# Shaping a helical minibinder for a Neisseria ArsR family regulator

Target, an ArsR family transcriptional regulator from Neisseria: MMEDLFAKCNEAVAFLKLLANTNRLAVLCTLLDQRRNVTELAEMTGLPQAATSSQLALLREAGLVNCEVRHRERLYYIADGRVSETIQLLHMFFCVNDNNINDNISD

Starting binder, 85 residues: MSVIERVAEILWDIAEILKLLGSGDVSEETIEEMEYYLNRIKELAREIGEILGEEFEKNKKPLYEIFDILEEMIKEVKKLRAASQ

Co-folded model of the target and the binder:
């Protein structure tokens, strides 16, 4: 009982720490609805392409995203159902399925 | 600070509470630290509500259910401390 709680806590901590980053959240939000290459992700998030590539590499190493090669480009997608569910929950607080940097709801 | 930055901080603070819960430490200092993070999370959510207004109010229930769960888990640690005294 207590041991089960502690094990679940450690798993949840690792998962949440991977998501607790503004750049990673922005990238994951743009992947909710379709697979995208790094150029699209950088443009949609407003992040430099190098930073976008770094976040994708970290997320891929952790198993949260993956990529497929199609027509000589890499298309990234969310590979972990817990991520999809968590980001869908957080999307409700952003009000739209796009980058919510300093914007009001009225946009 | 933007809404997405506040959300990232909420996730971080939740992770800190869970880390402390997973430590098995029932000291008064640990309980106070968890309560500090819970209070921070509530303030961040209040600030998001000020920014988003009615849209946040419509959608906030699942977030506040998480806060209630964390608060109940902290209460269980307090019970364990009392039993170990």

Binder helix 1 lies along target residues from Val13 to Ala26 and reaches Leu90 and Phe94. Helix 3 and the end of helix 2 meet the target around Phe93. All structures and outcomes here are computed, and none is a laboratory measurement. Each step starts from the best design so far.

## The Phe93 patch and the start of helix 1

Step 1. Binder Lys60 only grazes target Phe93. If K60M were made, would predicted binding suffer?

Prediction: Yes, it would suffer. Met60 settles against Phe93, but binder Val7 loses target Leu90, so the local gain may come at the expense of helix 1's fit.

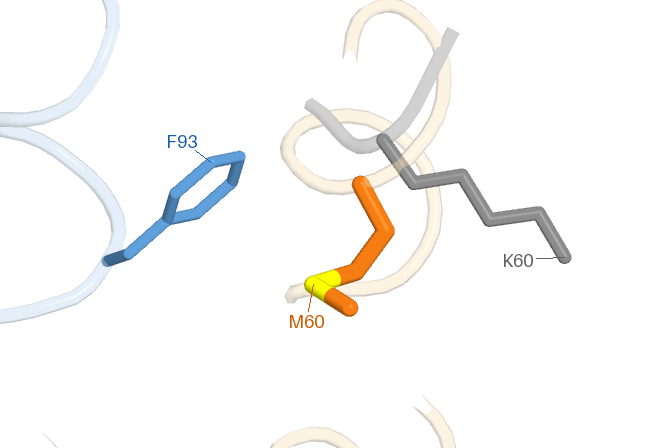
K60M beside target Phe93, with the old side chain gray, the new one orange and target residues blue. Here and below, any dashes link polar atoms that lie close in one sampled model; the text counts only contacts that most of the models share.

Step 2. Binder Ile4 rests on target Thr22, Leu25 and Ala26, while binder Leu21 has no lasting target contact. Is I4D+L21I favourable for modelled binding?

Prediction: No, it is strongly unfavourable, and the binder cannot be reliably placed. A charge on this largely nonpolar patch is the likelier cause, though the changes are not separated.

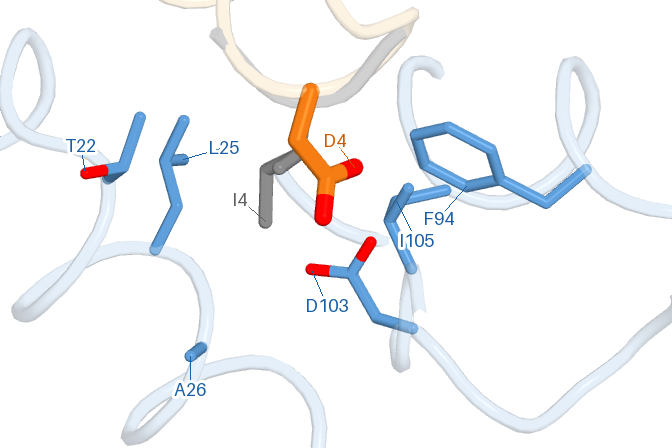
I4D with target Thr22, Leu25, Ala26 and Phe94.

Step 3. I4N+E5T replaces the same isoleucine along with binder Glu5, which leans on target Thr22. Is this likely to hurt the computed interaction?

Prediction: Yes, badly. No dependable binding arrangement emerges. Asparagine is uncharged, so losing hydrophobic packing may be damaging enough, although Thr5 could contribute.

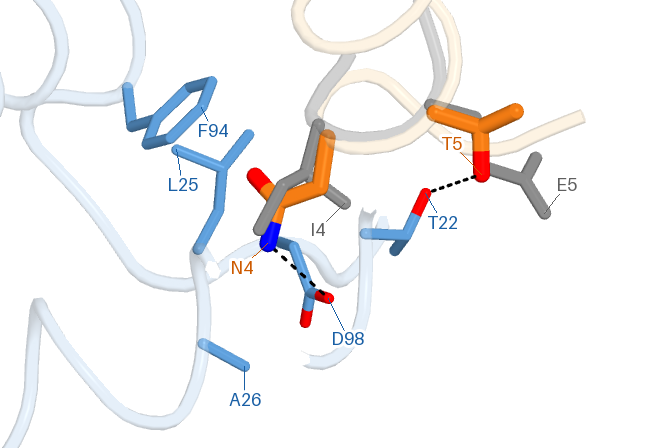
I4N+E5T with target Thr22, Leu25, Ala26 and Phe94.

Step 4. Binder Val3 touches target Phe94, and binder Ile66 brushes target Leu89. Is V3P+I66V expected to bind worse than the best design so far?

Prediction: No, it is better, and both changes carry forward. Pro3 keeps the Phe94 contact, Val66 has no stable target partner, and binder Leu11 gains target Leu90. Proline often suits a helix's first turn and may help seat helix 1, but neither change can be credited alone.

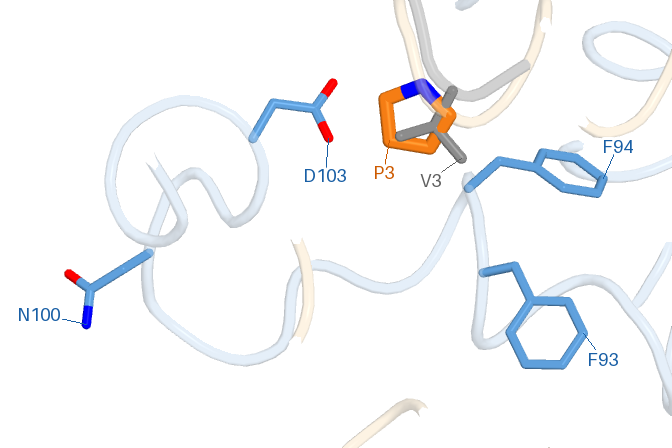
V3P near target Phe93 and Phe94.

Step 5. Binder Pro3 meets target Phe94, and binder Asn59 lies against target Met92 and Phe93. If P3K+N59M were made, would predicted binding suffer?

Prediction: Yes, it would. Lys3 touches both Phe93 and Phe94, and Met59 keeps asparagine's partners, so the contacts do not explain the decline.

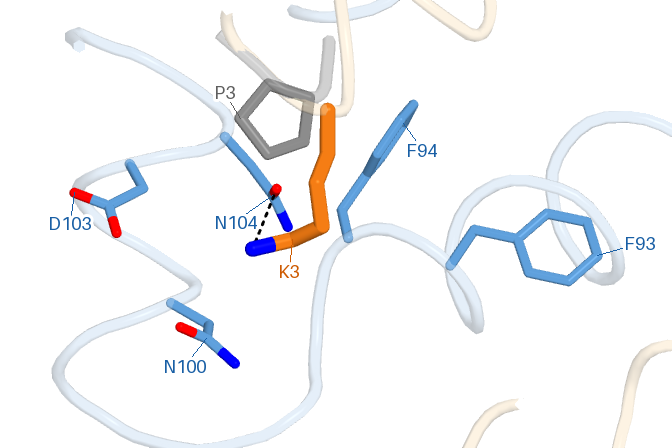
P3K near target Phe93 and Phe94.

Step 6. Binder Ile4 now touches target Phe94 as well as Thr22, Leu25 and Ala26, while binder Gly22 skims target Phe6 and Cys9. Does I4H+G22A favour modelled binding?

Prediction: No, it is highly unfavourable. The binder's placement becomes uncertain. Histidine's polar ring may fit poorly where isoleucine sits, though the added methyl at binder position 22 could also matter.

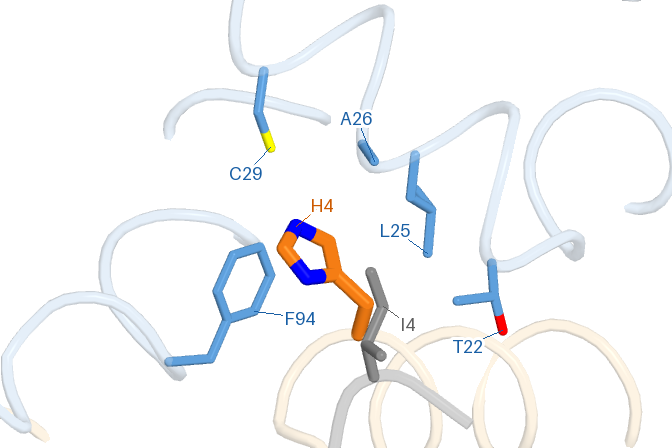
I4H with target Thr22, Leu25, Ala26, Cys29 and Phe94.

Step 7. I4F+P62M alters that same isoleucine and binder Pro62, which rests on target Leu89. Is it likely to hurt the computed interaction?

Prediction: Yes, severely, with no convincing complex. Phenylalanine is hydrophobic, which suggests that shape also matters at binder position 4, but Met62 may share the blame.

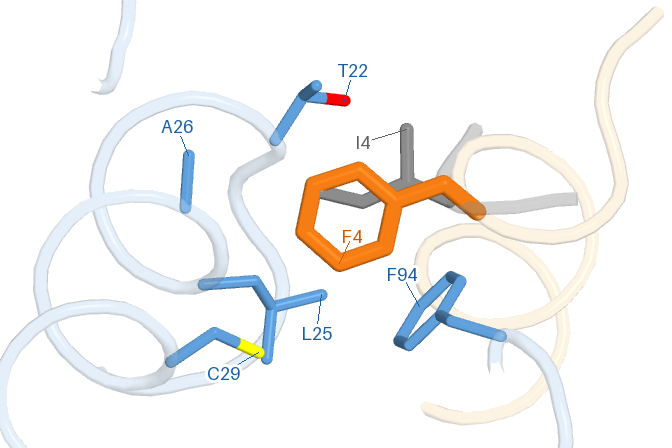
I4F with target Thr22, Leu25, Ala26, Cys29 and Phe94.

## Helix 3 against target Met92 and Phe93

Step 8. Binder Asn59 contacts target Met92 and Phe93. Is N59I expected to bind worse than the best design so far?

Prediction: Yes, far worse. This change alone leaves the binder without a reliable position. Despite its nonpolar neighbours, the site seems to prefer a compact, polar side chain.

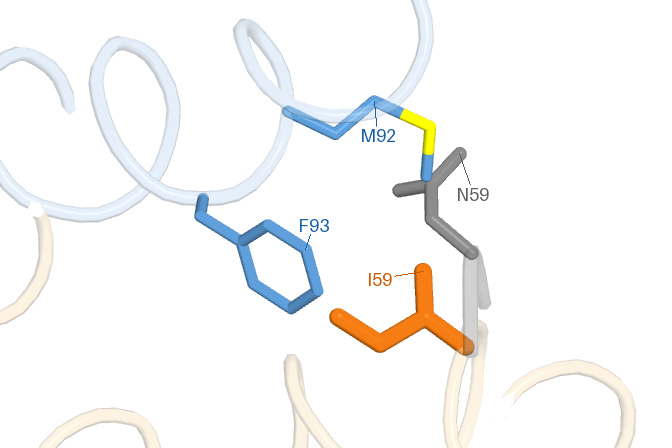
N59I beside target Met92 and Phe93.

Step 9. Binder Leu63 presses on target Phe93, while binder Glu50 has no consistent target contact. If E50I+L63E were made, would predicted binding suffer?

Prediction: Yes, greatly. Glu63 still reaches Phe93, but binder Phe56 loses that ring and binder Asn59 loses target Met92. A carboxylate is costly to bury and plausibly unsettles this cluster, although Ile50 is not tested separately.

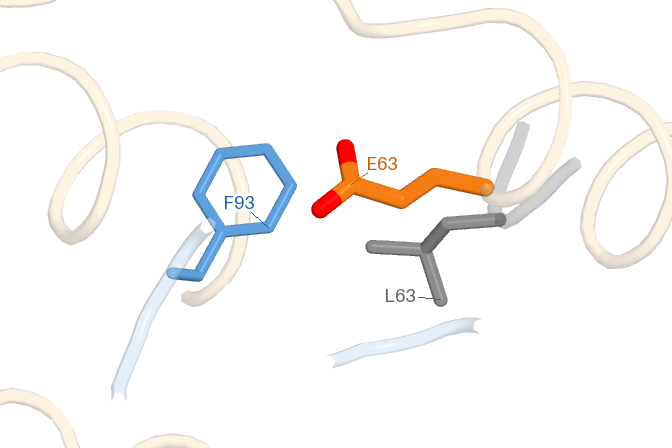
L63E beside target Phe93.

Step 10. Binder Glu55 lies against target Met92. Is E55Q a favourable change for modelled binding?

Prediction: Yes, it is favourable and is kept. Gln55 retains the packing and adds a hydrogen bond to the Met92 backbone. Its amide can donate a hydrogen bond where charged glutamate cannot, which may explain the gain, as may removing a charge beside nonpolar residues.

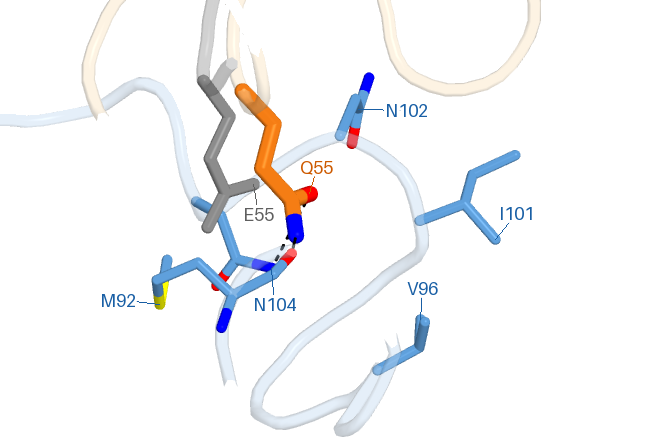
E55Q with target Met92 and Val96.

## Helix 2 and the interface margin

Step 11. Binder Glu28 makes no persistent contact with the target. Is E28K likely to hurt the computed interaction?

Prediction: No, it stays about the same, and the change is not adopted. Lys28 also finds no partner, which probably explains why the charge reversal is tolerated, even though binder Val7 loses its contact with target Phe93.

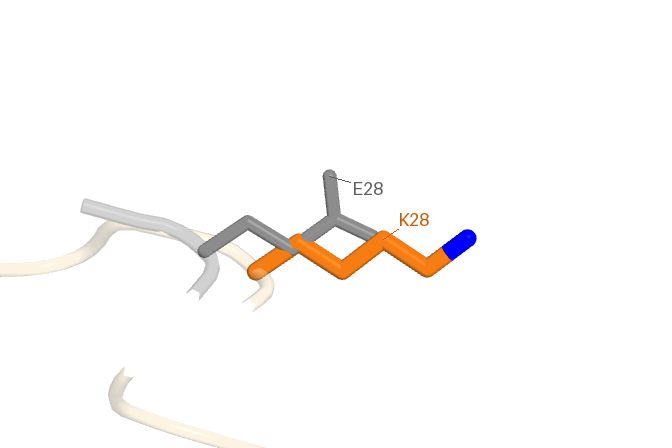
E28K, with no target residue near enough to be drawn.

Step 12. Binder Lys42 has no regular target partner, and binder Ile48 only just reaches target Phe93. Is K42Y+I48L expected to bind worse than the best design so far?

Prediction: No, it is better, and both changes carry forward. Neither new residue keeps in touch with the target, so direct contacts do not explain the gain. Better support within the helical bundle is one possibility.

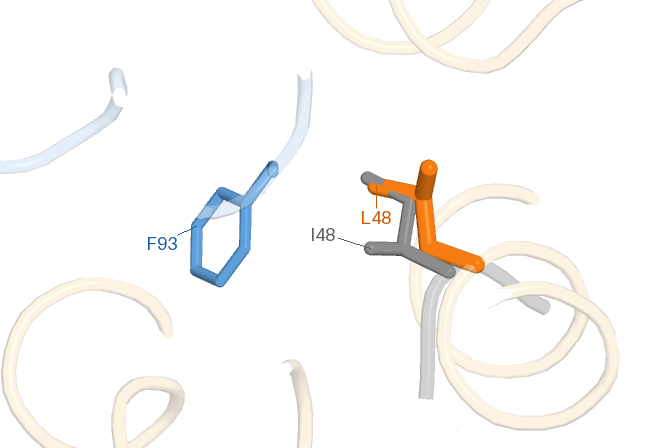
I48L near target Phe93.

## The contact faces of helices 1 and 3

Step 13. Binder Glu5 touches target Thr22, and binder Val7 nestles among target Leu25, Leu90, Phe93 and Phe94. If E5D+V7L were made, would predicted binding suffer?

Prediction: Yes, heavily. Asp5 hydrogen-bonds to Thr22, but Leu7 keeps only Leu90 and Phe94. The longer leucine may fit valine's niche poorly, though the effect of Asp5 is not isolated.

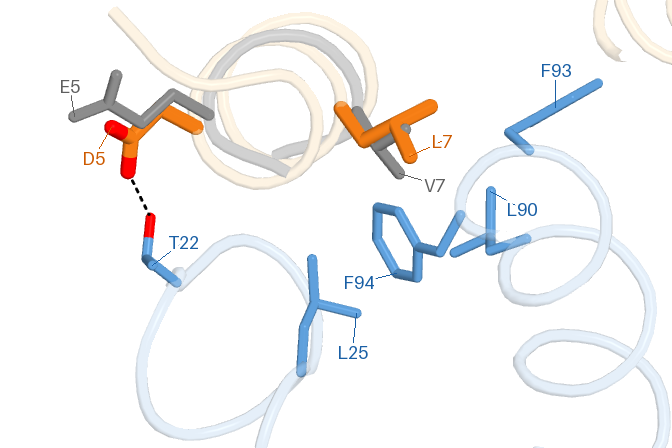
E5D+V7L with target Thr22, Leu25, Leu90, Phe93 and Phe94.

Step 14. Binder Ile14 sits on target Leu16, and binder Phe56 on target Phe93. Is I14F+F56P favourable for modelled binding?

Prediction: No, it is very unfavourable. Phe14 still meets Leu16, but Pro56 has no lasting target contact, and binder Asn59 also loses Phe93. Proline removes an aromatic partner and may distort helix 3, making it the likelier culprit.

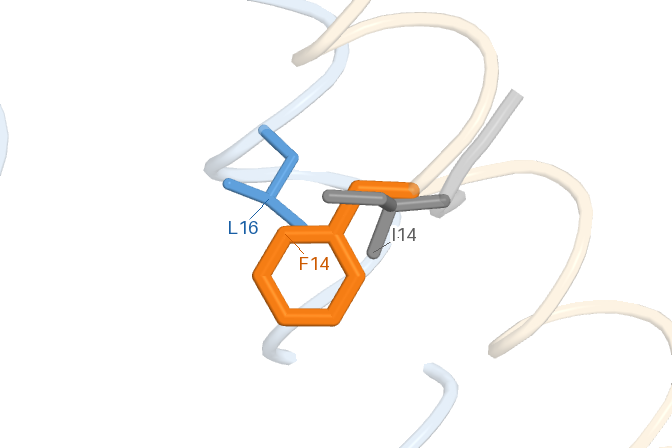
I14F beside target Leu16.

Step 15. Binder Leu11 lies among target Leu19, Ala20, Leu25 and Leu90. Is L11G likely to hurt the computed interaction?

Prediction: Yes, drastically, and no trustworthy placement remains. Glycine has no side chain, so it probably leaves a gap in the hydrophobic centre while also loosening the helix.

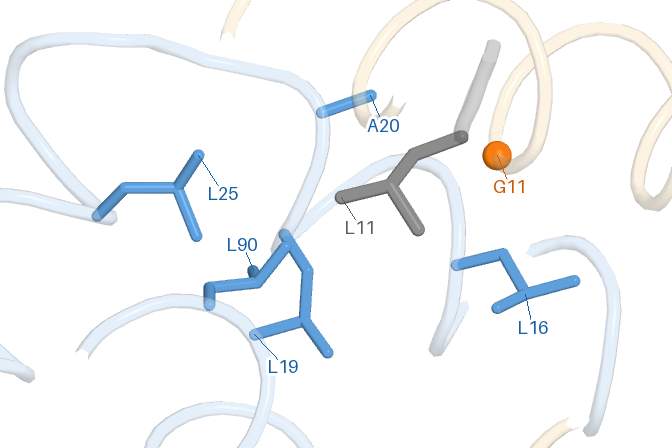
L11G with target Leu16, Leu19, Ala20, Leu25 and Leu90.

Step 16. Binder Gly22 lightly contacts target Phe6 and Cys9, and binder Asn59 meets target Met92 and Phe93. Is G22E+N59F expected to bind worse than the best design so far?

Prediction: Yes, much worse, with no well-defined complex. This fits a preference for a small polar residue at binder position 59, although Glu22 could also crowd the target.

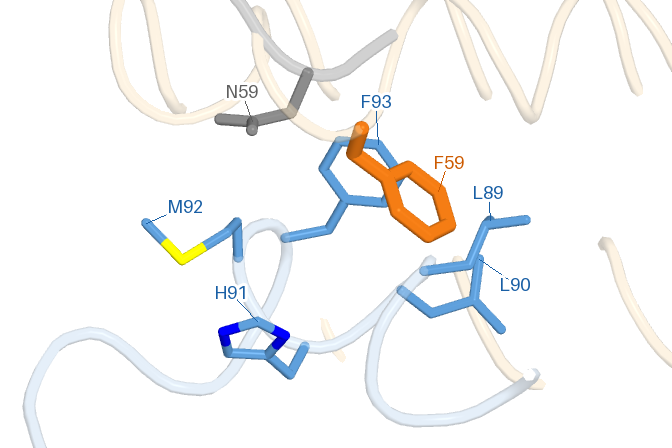
N59F, laid onto the earlier design's pose, with target Leu89, Leu90, His91, Met92 and Phe93.

Step 17. Binder Val7 touches target Leu25, Leu90, Phe93 and Phe94, while binder Asn59 adjoins target Met92 and Phe93. If V7Y+N59I were made, would predicted binding suffer?

Prediction: Yes, sharply. Tyr7 hydrogen-bonds to the backbone of target Thr86 but keeps only Leu90 of valine's partners, and Ile59 trades target Met92 for Leu89. Binder Gln55 gains target Phe93, but binder Phe56 loses it, and binder Leu11 loses target Leu90. The bulky tyrosine may shift the interface, though N59I is already very damaging alone.

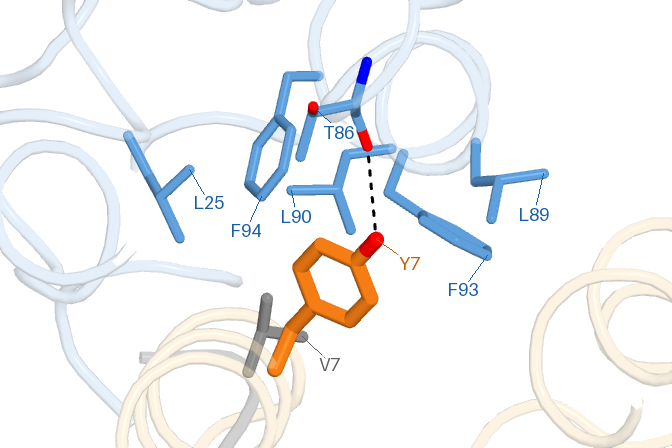
V7Y with target Leu25, Thr86, Leu89, Leu90, Phe93 and Phe94.

## The whole interface

The best design overall comes from step 12 and carries V3P+K42Y+I48L+E55Q+I66V. It is predicted to bind far better than the starting binder, and its interface is modelled with confidence.

Its sequence: MSPIERVAEILWDIAEILKLLGSGDVSEETIEEMEYYLNRIYELARELGEILGEQFEKNKKPLYEVFDILEEMIKEVKKLRAASQ

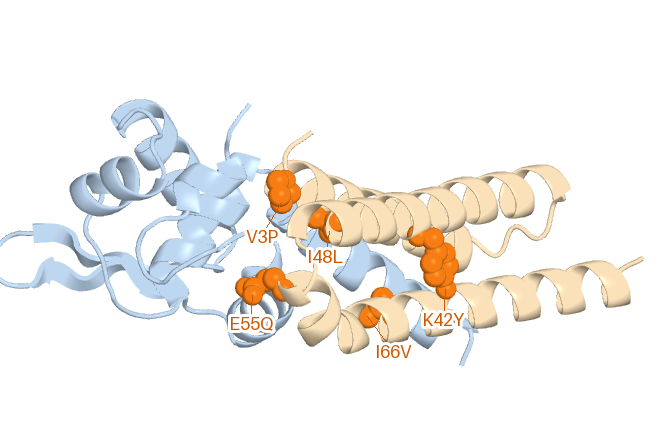
The final complex, with the target pale blue, the binder pale orange and side chains that differ from the start as orange spheres.

The predictions favour a closely fitted hydrophobic stripe on binder helix 1, where Ile4, Val7 and Leu11 cover the surface around target Leu25, Leu90 and Phe94. Position 11 appears to need leucine's nonpolar bulk. Position 4 seems to want a branched aliphatic side chain and position 7 a small one, though both inferences rest on paired changes. Farther along, binder Ala8, Trp12 and Ala15 extend the packing and Glu16 forms a salt bridge with target Lys17, but no step tests them.

Around target Phe93, the favoured arrangement combines nonpolar binder Leu52, Phe56 and Leu63 with the neutral amides Gln55 and Asn59, both beside target Met92. The Gln55 hydrogen bond does not persist in the final model, so neutrality may matter more than that bond.

The predictions argue against polar or aromatic residues at binder position 4, larger ones at 7, glycine at 11, proline at 56, hydrophobic replacements at 59 and a negative charge at 63. They favour preserving the existing fit, since a new hydrogen bond or added contact can accompany weaker predicted binding when the surrounding packing is lost.